A tryptophan on a helix, with phenylalanines nearby and a loop of valines and proline alongside, marked the site on our target, a bacterial nicotinamide N-methylase. Nobody measured binding here; every structure and outcome came from a prediction.

The target's sequence was: MVFSDDRIFLMIQRILPSCMPSSVLLEEFCPLGPVTGCHEIRVRRSQAVFALWEAWEQEVGRVCPVPFWAVVWPAAQVLARFILDQPDIVRGKEVIEIGCGGGVASIAAAGARTVTANDVDPVALEIACQNAAHNRVYMQFDSENHIETGSVGQAQLVLCSDFFYTKKDSLALTSLLEKCRDRSVTILIGDGGRAFVPSDYREILREEWVDTDWHLEGREKRTVKILRY

We started from this 86-residue minibinder: GLSEELRELIEEVREEVKGDPEALRNFNEFAKFLRRSLEAMEEIGDDRAVDLIYGFAGGLREVYFRDSPRFDEFVRRVEREIERRR

The predicted pose of the binder on its target:
Amino acid sequence: MVFSDDRIFLMIQRILPSCMPSSVLLEEFCPLGPVTGCHEIRVRRSQAVFALWEAWEQEVGRVCPVPFWAVVWPAAQVLARFILDQPDIVRGKEVIEIGCGGGVASIAAAGARTVTANDVDPVALEIACQNAAHNRVYMQFDSENHIETGSVGQAQLVLCSDFFYTKKDSLALTSLLEKCRDRSVTILIGDGGRAFVPSDYREILREEWVDTDWHLEGREKRTVKILRY
Amino acid sequence: GLSEELRELIEEVREEVKGDPEALRNFNEFAKFLRRSLEAMEEIGDDRAVDLIYGFAGGLREVYFRDSPRFDEFVRRVEREIERRR
Repeated sequence: MVFSDDRIFLMIQRILPSCMPSSVLLEEFCPLGPVTGCHEIRVRRSQAVFALWEAWEQEVGRVCPVPFWAVVWPAAQVLARFILDQPDIVRGKEVIEIGCGGGVASIAAAGARTVTANDVDPVALEIACQNAAHNRVYMQFDSENHIETGSVGQAQLVLCSDFFYTKKDSLALTSLLEKCRDRSVTILIGDGGRAFVPSDYREILREEWVDTDWHLEGREKRTVKILRY
Repeated sequence: GLSEELRELIEEVREEVKGDPEALRNFNEFAKFLRRSLEAMEEIGDDRAVDLIYGFAGGLREVYFRDSPRFDEFVRRVEREIERRR
């Protein structure tokens, strides 16, 4: 708690990262609005991620990381809806979301005892912090690479979504999830039908057919599953 | 950024679809995204866009470039240049 509080305190009060997009840029390219399927949650997100990326680089005068924090991914959207529909899944638990992006699923989990929104991208964490404030929810933030450290600390529930694009990334995350499962940590995966999702999950909790951004995904729709691992 | 070889292939693909404004618009969007992604890999080590490059390219092939040897050659070059940077 103290370390997490110190990191939240430092994120809120410290000088913004040097490549952080300005509030003017965010207002233009990332308007605050409701999440599709989760109207209870409002976040900054972009309908024009490539234009945002270009404008961001022009604003800061250098190469910027791909702004994935500006995308509400289909799996995160469905995972958030699942949590909002089934609040008992998080109630009373210490929850961590690995790779939170803009924080949609973490915000949905705000009824937990604690929620830690985790991302290695400091811009994502700042955006998730702003989004949490917009939704009047309190959560903790950390930038630890939990895949590398092999631990989720005291978390009782792990959330992750849209990680299984490549075999390499899938093996790395699955290794962490196996360690968590061996310690009886509950694990929910939001899966958009990615090639390398682990096949040894225990059950499918939800399955939905959702719209996607053709320019980001190469298709207009995906089946999303919420898996208990 | 874009290599000289990639720039040449990009222009060849543009020429192939210059009479199809929708294909040209979508290909140009891909080329911009590709350039930025390669720059991010080279300058700051951010390779998180690679899977989206392949997804977007696959979508372009299915919709606009079915049976296009030039587009297929371009994609193979993209794959080699991505692997060289990883």

That tryptophan was the target's Trp53, and Phe33 and Arg36 from the binder's second helix rested against it. The binder's Ile44, Asp46 and Arg48 followed the target loop from Val63 to Val66. Along the binder's third helix, Leu52 and Phe56 met hydrophobic target residues including Phe50, Phe68 and Leu216. This design was our first lead.

The first candidate carried L52V, and the modeled complex suggested essentially unchanged binding. The shorter valine still reached the target's Phe68 and Leu216 but let go of Trp73, so that contact seemed dispensable, or was offset by new polar contacts elsewhere. We kept leucine.

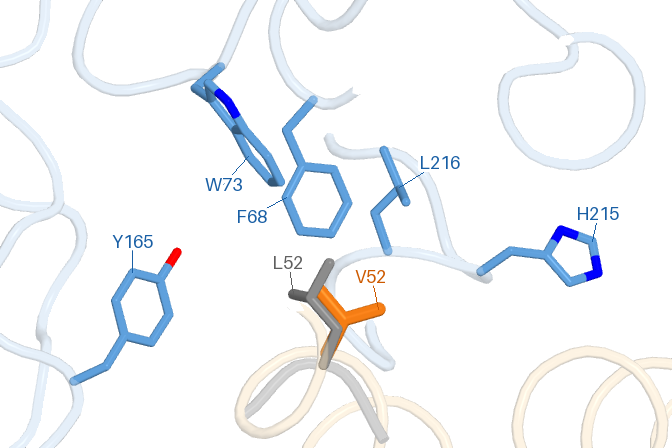
L52V is shown near target Phe68, Trp73 and Leu216, with the old side chain gray, the new one orange and target residues blue. Each close-up shows one of several predicted models, with close polar atoms joined by dashes; the text counts only contacts that most of the models share.

The short version for A40V/G59S: likely worse binding. On the second helix, Ala40 had only grazed the target, whereas valine pressed on its Val63 and Pro65. On the third, serine added a hydrogen bond to the target's Gly218 backbone. The binder's Ile44 and Asp46 lost loop contacts, perhaps through crowding, though neither swap could be blamed alone.

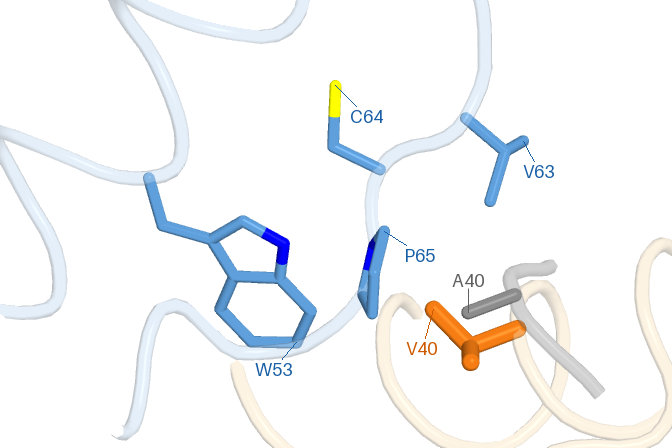
A40V is shown with target Trp53, Val63, Cys64 and Pro65.

In the A49F candidate, the binder's predicted hold was much weaker. Ala49, on the third helix, had sat just within reach of the target's Val66 and Phe68. Phenylalanine settled against Val66 while the binder's Arg48 lost its packing there, suggesting too little room for a ring.

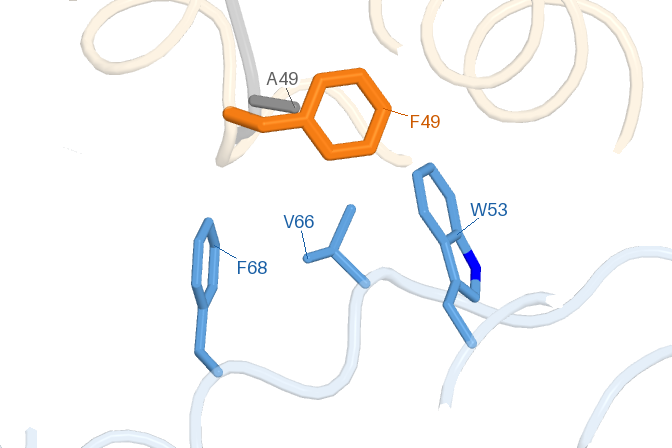
A49F is shown with target Trp53, Val66 and Phe68.

Our calculations indicated that N26Q/R48P strongly disfavored complex formation. The binder's Asn26 had hydrogen-bonded to target His215, while Arg48 had bonded to the target's Val66 backbone, leaned on Phe68 and paired with Asp121. Proline offered neither a charge nor a hydrogen-bond donor, a plausible cause, but this double swap gave no reliable pose to inspect.

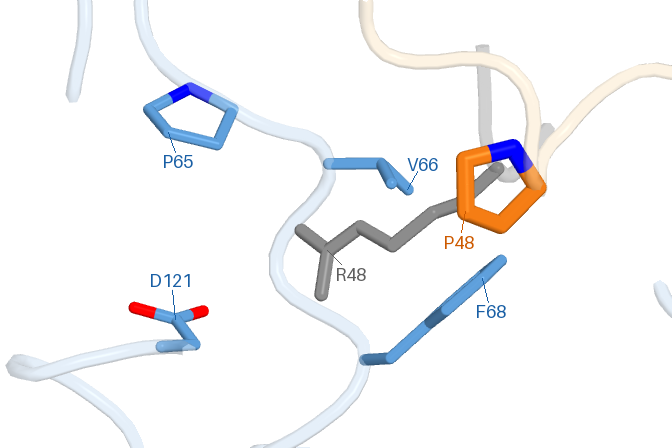
R48P is laid onto the earlier pose, beside target Val66, Phe68 and Asp121.

So here was the deal with I44W: it was predicted to bind worse. At the end of the second helix, isoleucine had fitted against the target's Val63, Cys64 and Pro65. Tryptophan left Cys64, reached target Ile15 and Arg62, and added a backbone hydrogen bond. However, the binder's Asp46 and Arg48 lost packing, and its Asp47 approached the target's similarly charged Asp169. Those costs may have outweighed the gains.

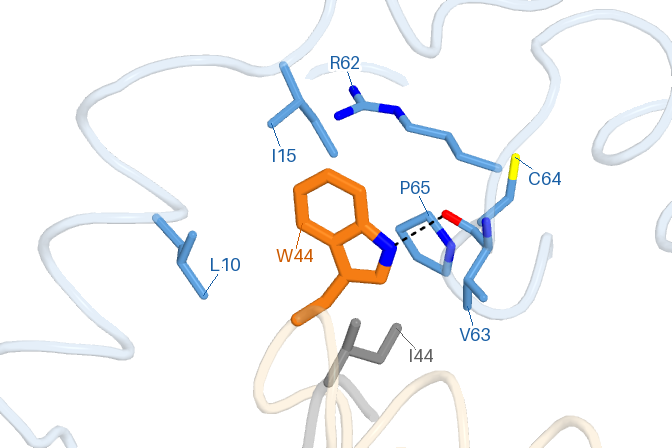
I44W is shown with target Ile15, Arg62, Val63 and Pro65.

For D46L/A49S, the flag on predicted affinity pointed sharply down. Leucine, in the binder's connecting loop, stayed against target Pro65, but the hydrogen bond Asp46 had made to the target's Val66 backbone disappeared. Serine now touched Val66, while the binder's Arg48 lost its grip there. Losing both backbone bonds probably mattered, whichever swap caused it.

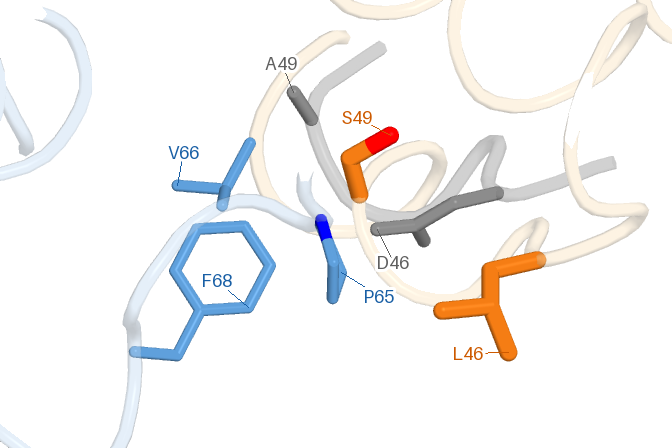
D46L/A49S is shown with target Pro65, Val66 and Phe68.

Modeling suggested that R48M/A49W greatly loosened binding relative to the current lead. No trustworthy arrangement emerged, leaving only inference: methionine lacked arginine's polar tip for the target's Val66 backbone and Asp121, and tryptophan put bulk where phenylalanine had already fared badly.

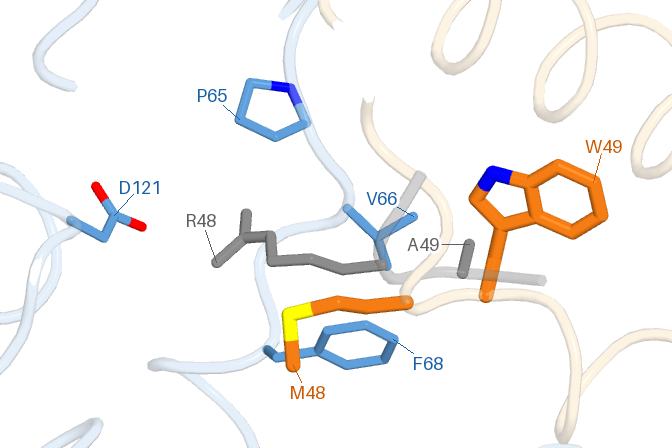
R48M/A49W is shown with target Val66, Phe68 and Asp121.

The short version for F33W: likely better binding. The larger ring kept the target's Phe50 and Trp53 and extended to Leu216. The binder's Ala49 also settled onto target Trp53 and Val66, and its Leu52 onto Tyr165. Some contacts went, including the hydrogen bond to target His215, but fuller coverage of this hydrophobic patch apparently compensated. This candidate became the current lead.

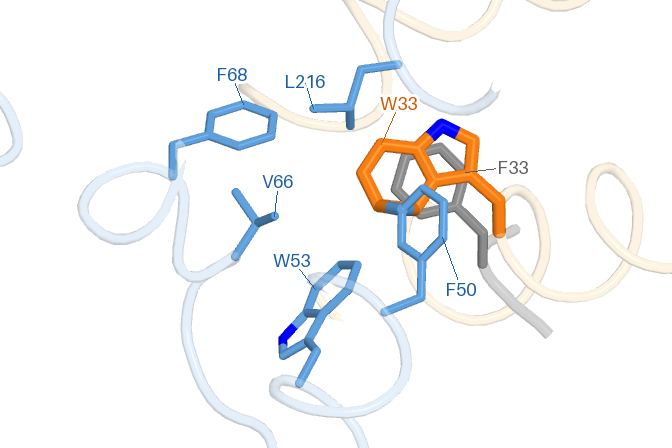
F33W is shown with target Phe50, Trp53 and Leu216.

With A40M added to that lead, the computed hold was far weaker. Methionine spread across the target's Trp53, Val63, Pro65 and Val66, yet the binder's Ile44 came off target Val63, and its Arg36 lost a salt bridge to target Glu54. As with valine, extra bulk here seemed to come at the neighbors' expense.

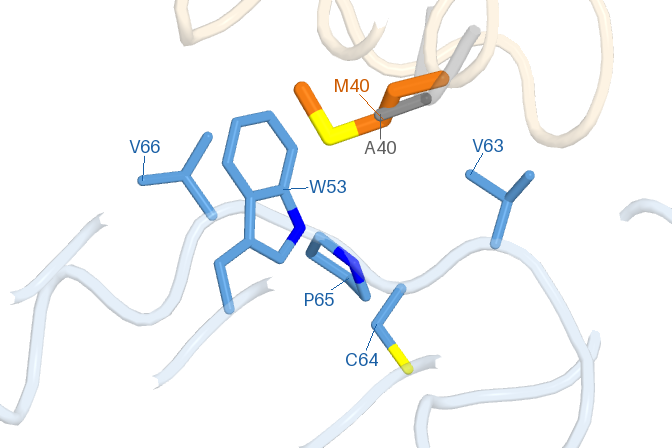
A40M is shown with target Trp53, Val63, Pro65 and Val66.

Our calculations indicated that W33F/G59S disfavored the complex. Returning to phenylalanine gave up the ring's contact with target Leu216, and the binder's Ala49 lifted off target Trp53 and Val66. Serine again bonded to the target's Gly218 backbone. Undoing the earlier gain could explain the decline, so serine's own effect remained uncertain.

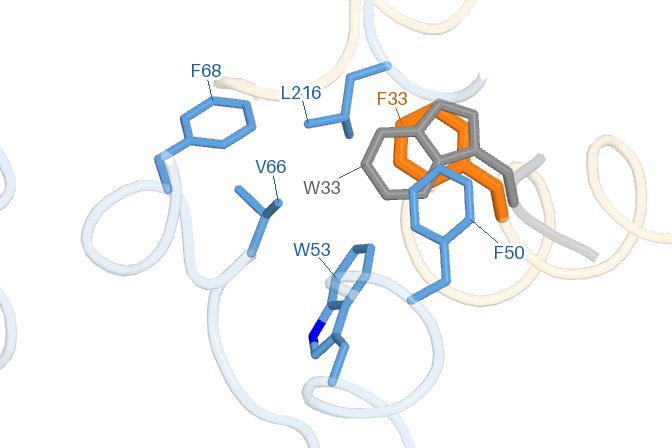
W33F is shown with target Phe50, Trp53 and Leu216.

Here was the deal with W33Y/R56 replacing the lead's tryptophan and phenylalanine, that is, W33Y/F56R: it was predicted to bind better. Tyrosine retained the target's Phe50 and Trp53 but not Leu216. The binder's Phe56 had rested on target Trp214 and His215; arginine instead lay along Phe50 and Leu216 and hydrogen-bonded to the His215 backbone. A hydrocarbon stem with a polar tip plausibly suited that spot, although neither swap was tested alone. Both went forward into the current lead.

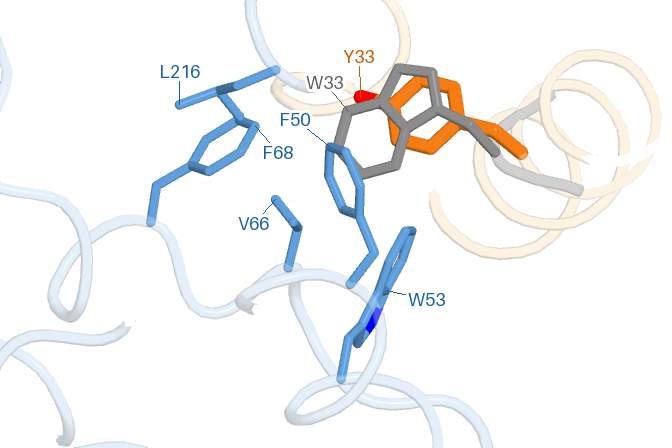
W33Y is shown with target Phe50, Trp53 and Leu216.

For R36Y, the flag on predicted affinity pointed down. Tyrosine preserved packing with the target's Trp53 and Glu54, but could only touch Glu57, where arginine had formed a salt bridge. The binder's Arg56 also lost its hydrophobic contacts. This acidic stretch of the target seemed to prefer a positive partner.

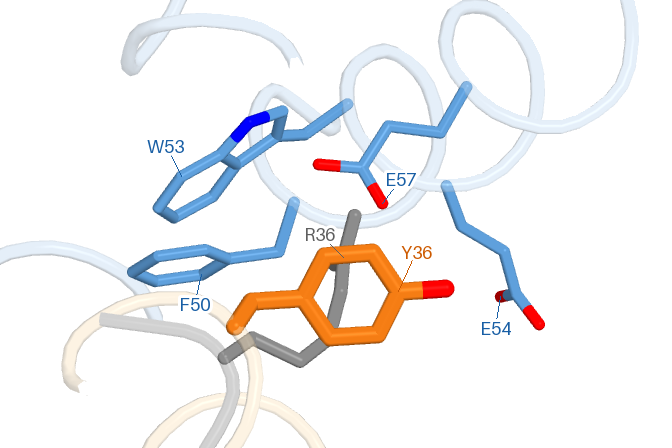
R36Y is shown with target Trp53, Glu54 and Glu57.

The modeled complex suggested that G55Y/R56I loosened binding drastically. Where the third helix's Gly55 had hardly met the target, tyrosine reached its Tyr165, Glu217 and Arg222. Isoleucine kept target Phe50 and Leu216 but lost the bond to the His215 backbone. That missing bond, a ring wedged into the interface, or both could have been responsible.

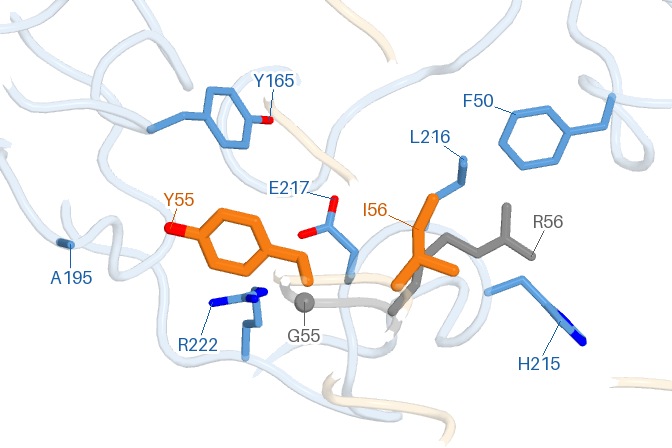
G55Y/R56I is shown with target Phe50, Tyr165, His215 and Glu217.

The short version for R48D/R56T: likely much worse binding. Both binder arginines had combined packing with a hydrogen bond to the target's backbone, at Val66 and His215 respectively. The shorter replacements probably could not do both jobs, but the binder could not be placed with confidence.

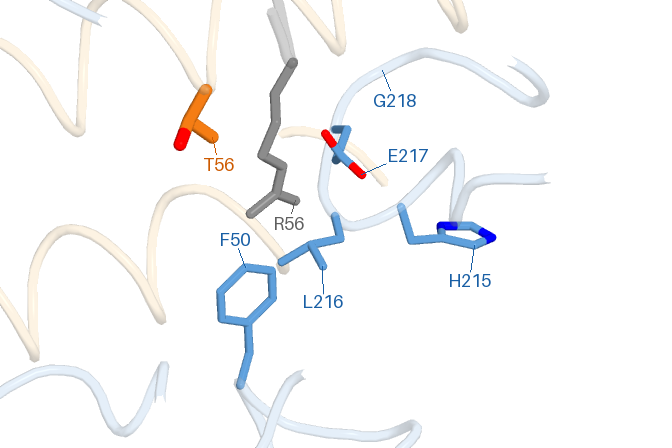
R56T is laid onto the earlier pose, beside target Phe50, His215 and Leu216.

In the S37N/R48E candidate, the expected hold was far weaker, again without a dependable pose. Ser37, on the second helix, had merely brushed target Trp53. Glutamate reversed the charge of the binder's Arg48 and removed its side-chain hydrogen-bond donors. That made it the likelier culprit, though Arg48 was never swapped on its own.

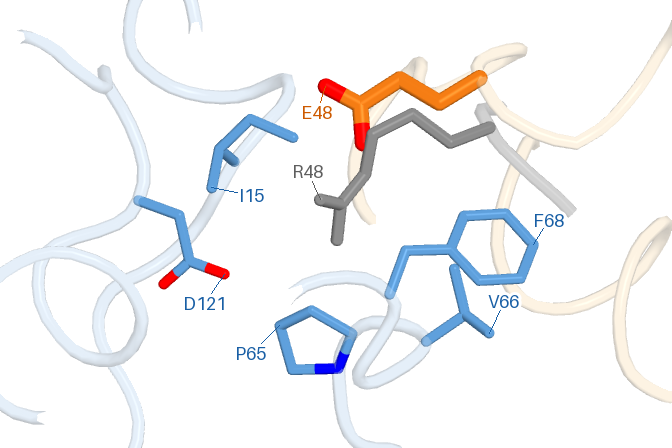
R48E is laid onto the earlier pose, beside target Val66, Phe68 and Asp121.

Our calculations indicated that G55N disfavored complex formation. Like glycine, asparagine only skimmed the target's Glu217. Elsewhere, the binder's Arg56 gained packing with target His215, while its Tyr33 lost target Trp53. A shift in seating was possible, but the local contacts did not explain the decline.

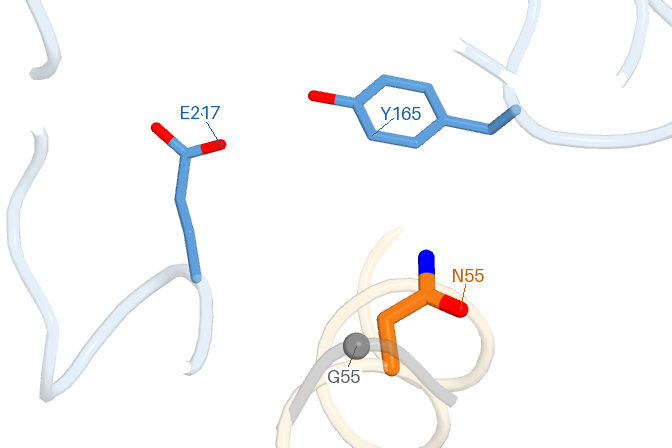
G55N is shown with target Tyr165 and Glu217.

The best design overall was therefore the W33Y/F56R candidate, which amounted to F33Y/F56R relative to the start. It was predicted to bind far better than the starting design, with a confidently modeled interface.

Its sequence was: GLSEELRELIEEVREEVKGDPEALRNFNEFAKYLRRSLEAMEEIGDDRAVDLIYGRAGGLREVYFRDSPRFDEFVRRVEREIERRR

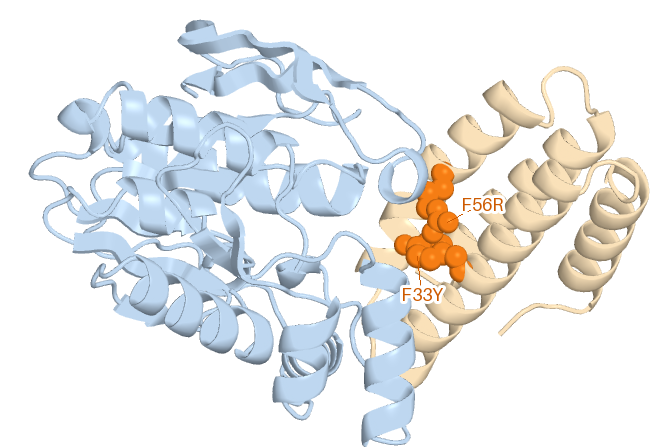
The whole final complex is shown with the target pale blue, the binder pale orange and the F33Y/F56R side chains as orange spheres.

So what did this target want from a binder? The predictions favored an aromatic ring at binder position 33, over target Phe50 and Trp53, with the best result pairing tyrosine there with Arg56 reaching the target's His215 backbone. They favored arginine at binder position 36, facing the target's glutamates, and keeping the binder's Ile44, Asp46 and Arg48 for packing and backbone hydrogen bonds along the target's loop. At binder position 52, either leucine or valine served against target Phe68 and Leu216.

They also favored leaving the binder's Ala40, Ala49 and Gly55 small. The things to avoid were bulk at those positions or at 44, and swaps that gave up the interface arginines or their hydrogen bonds. In these models, a larger side chain often gained contacts of its own while its neighbors lost theirs.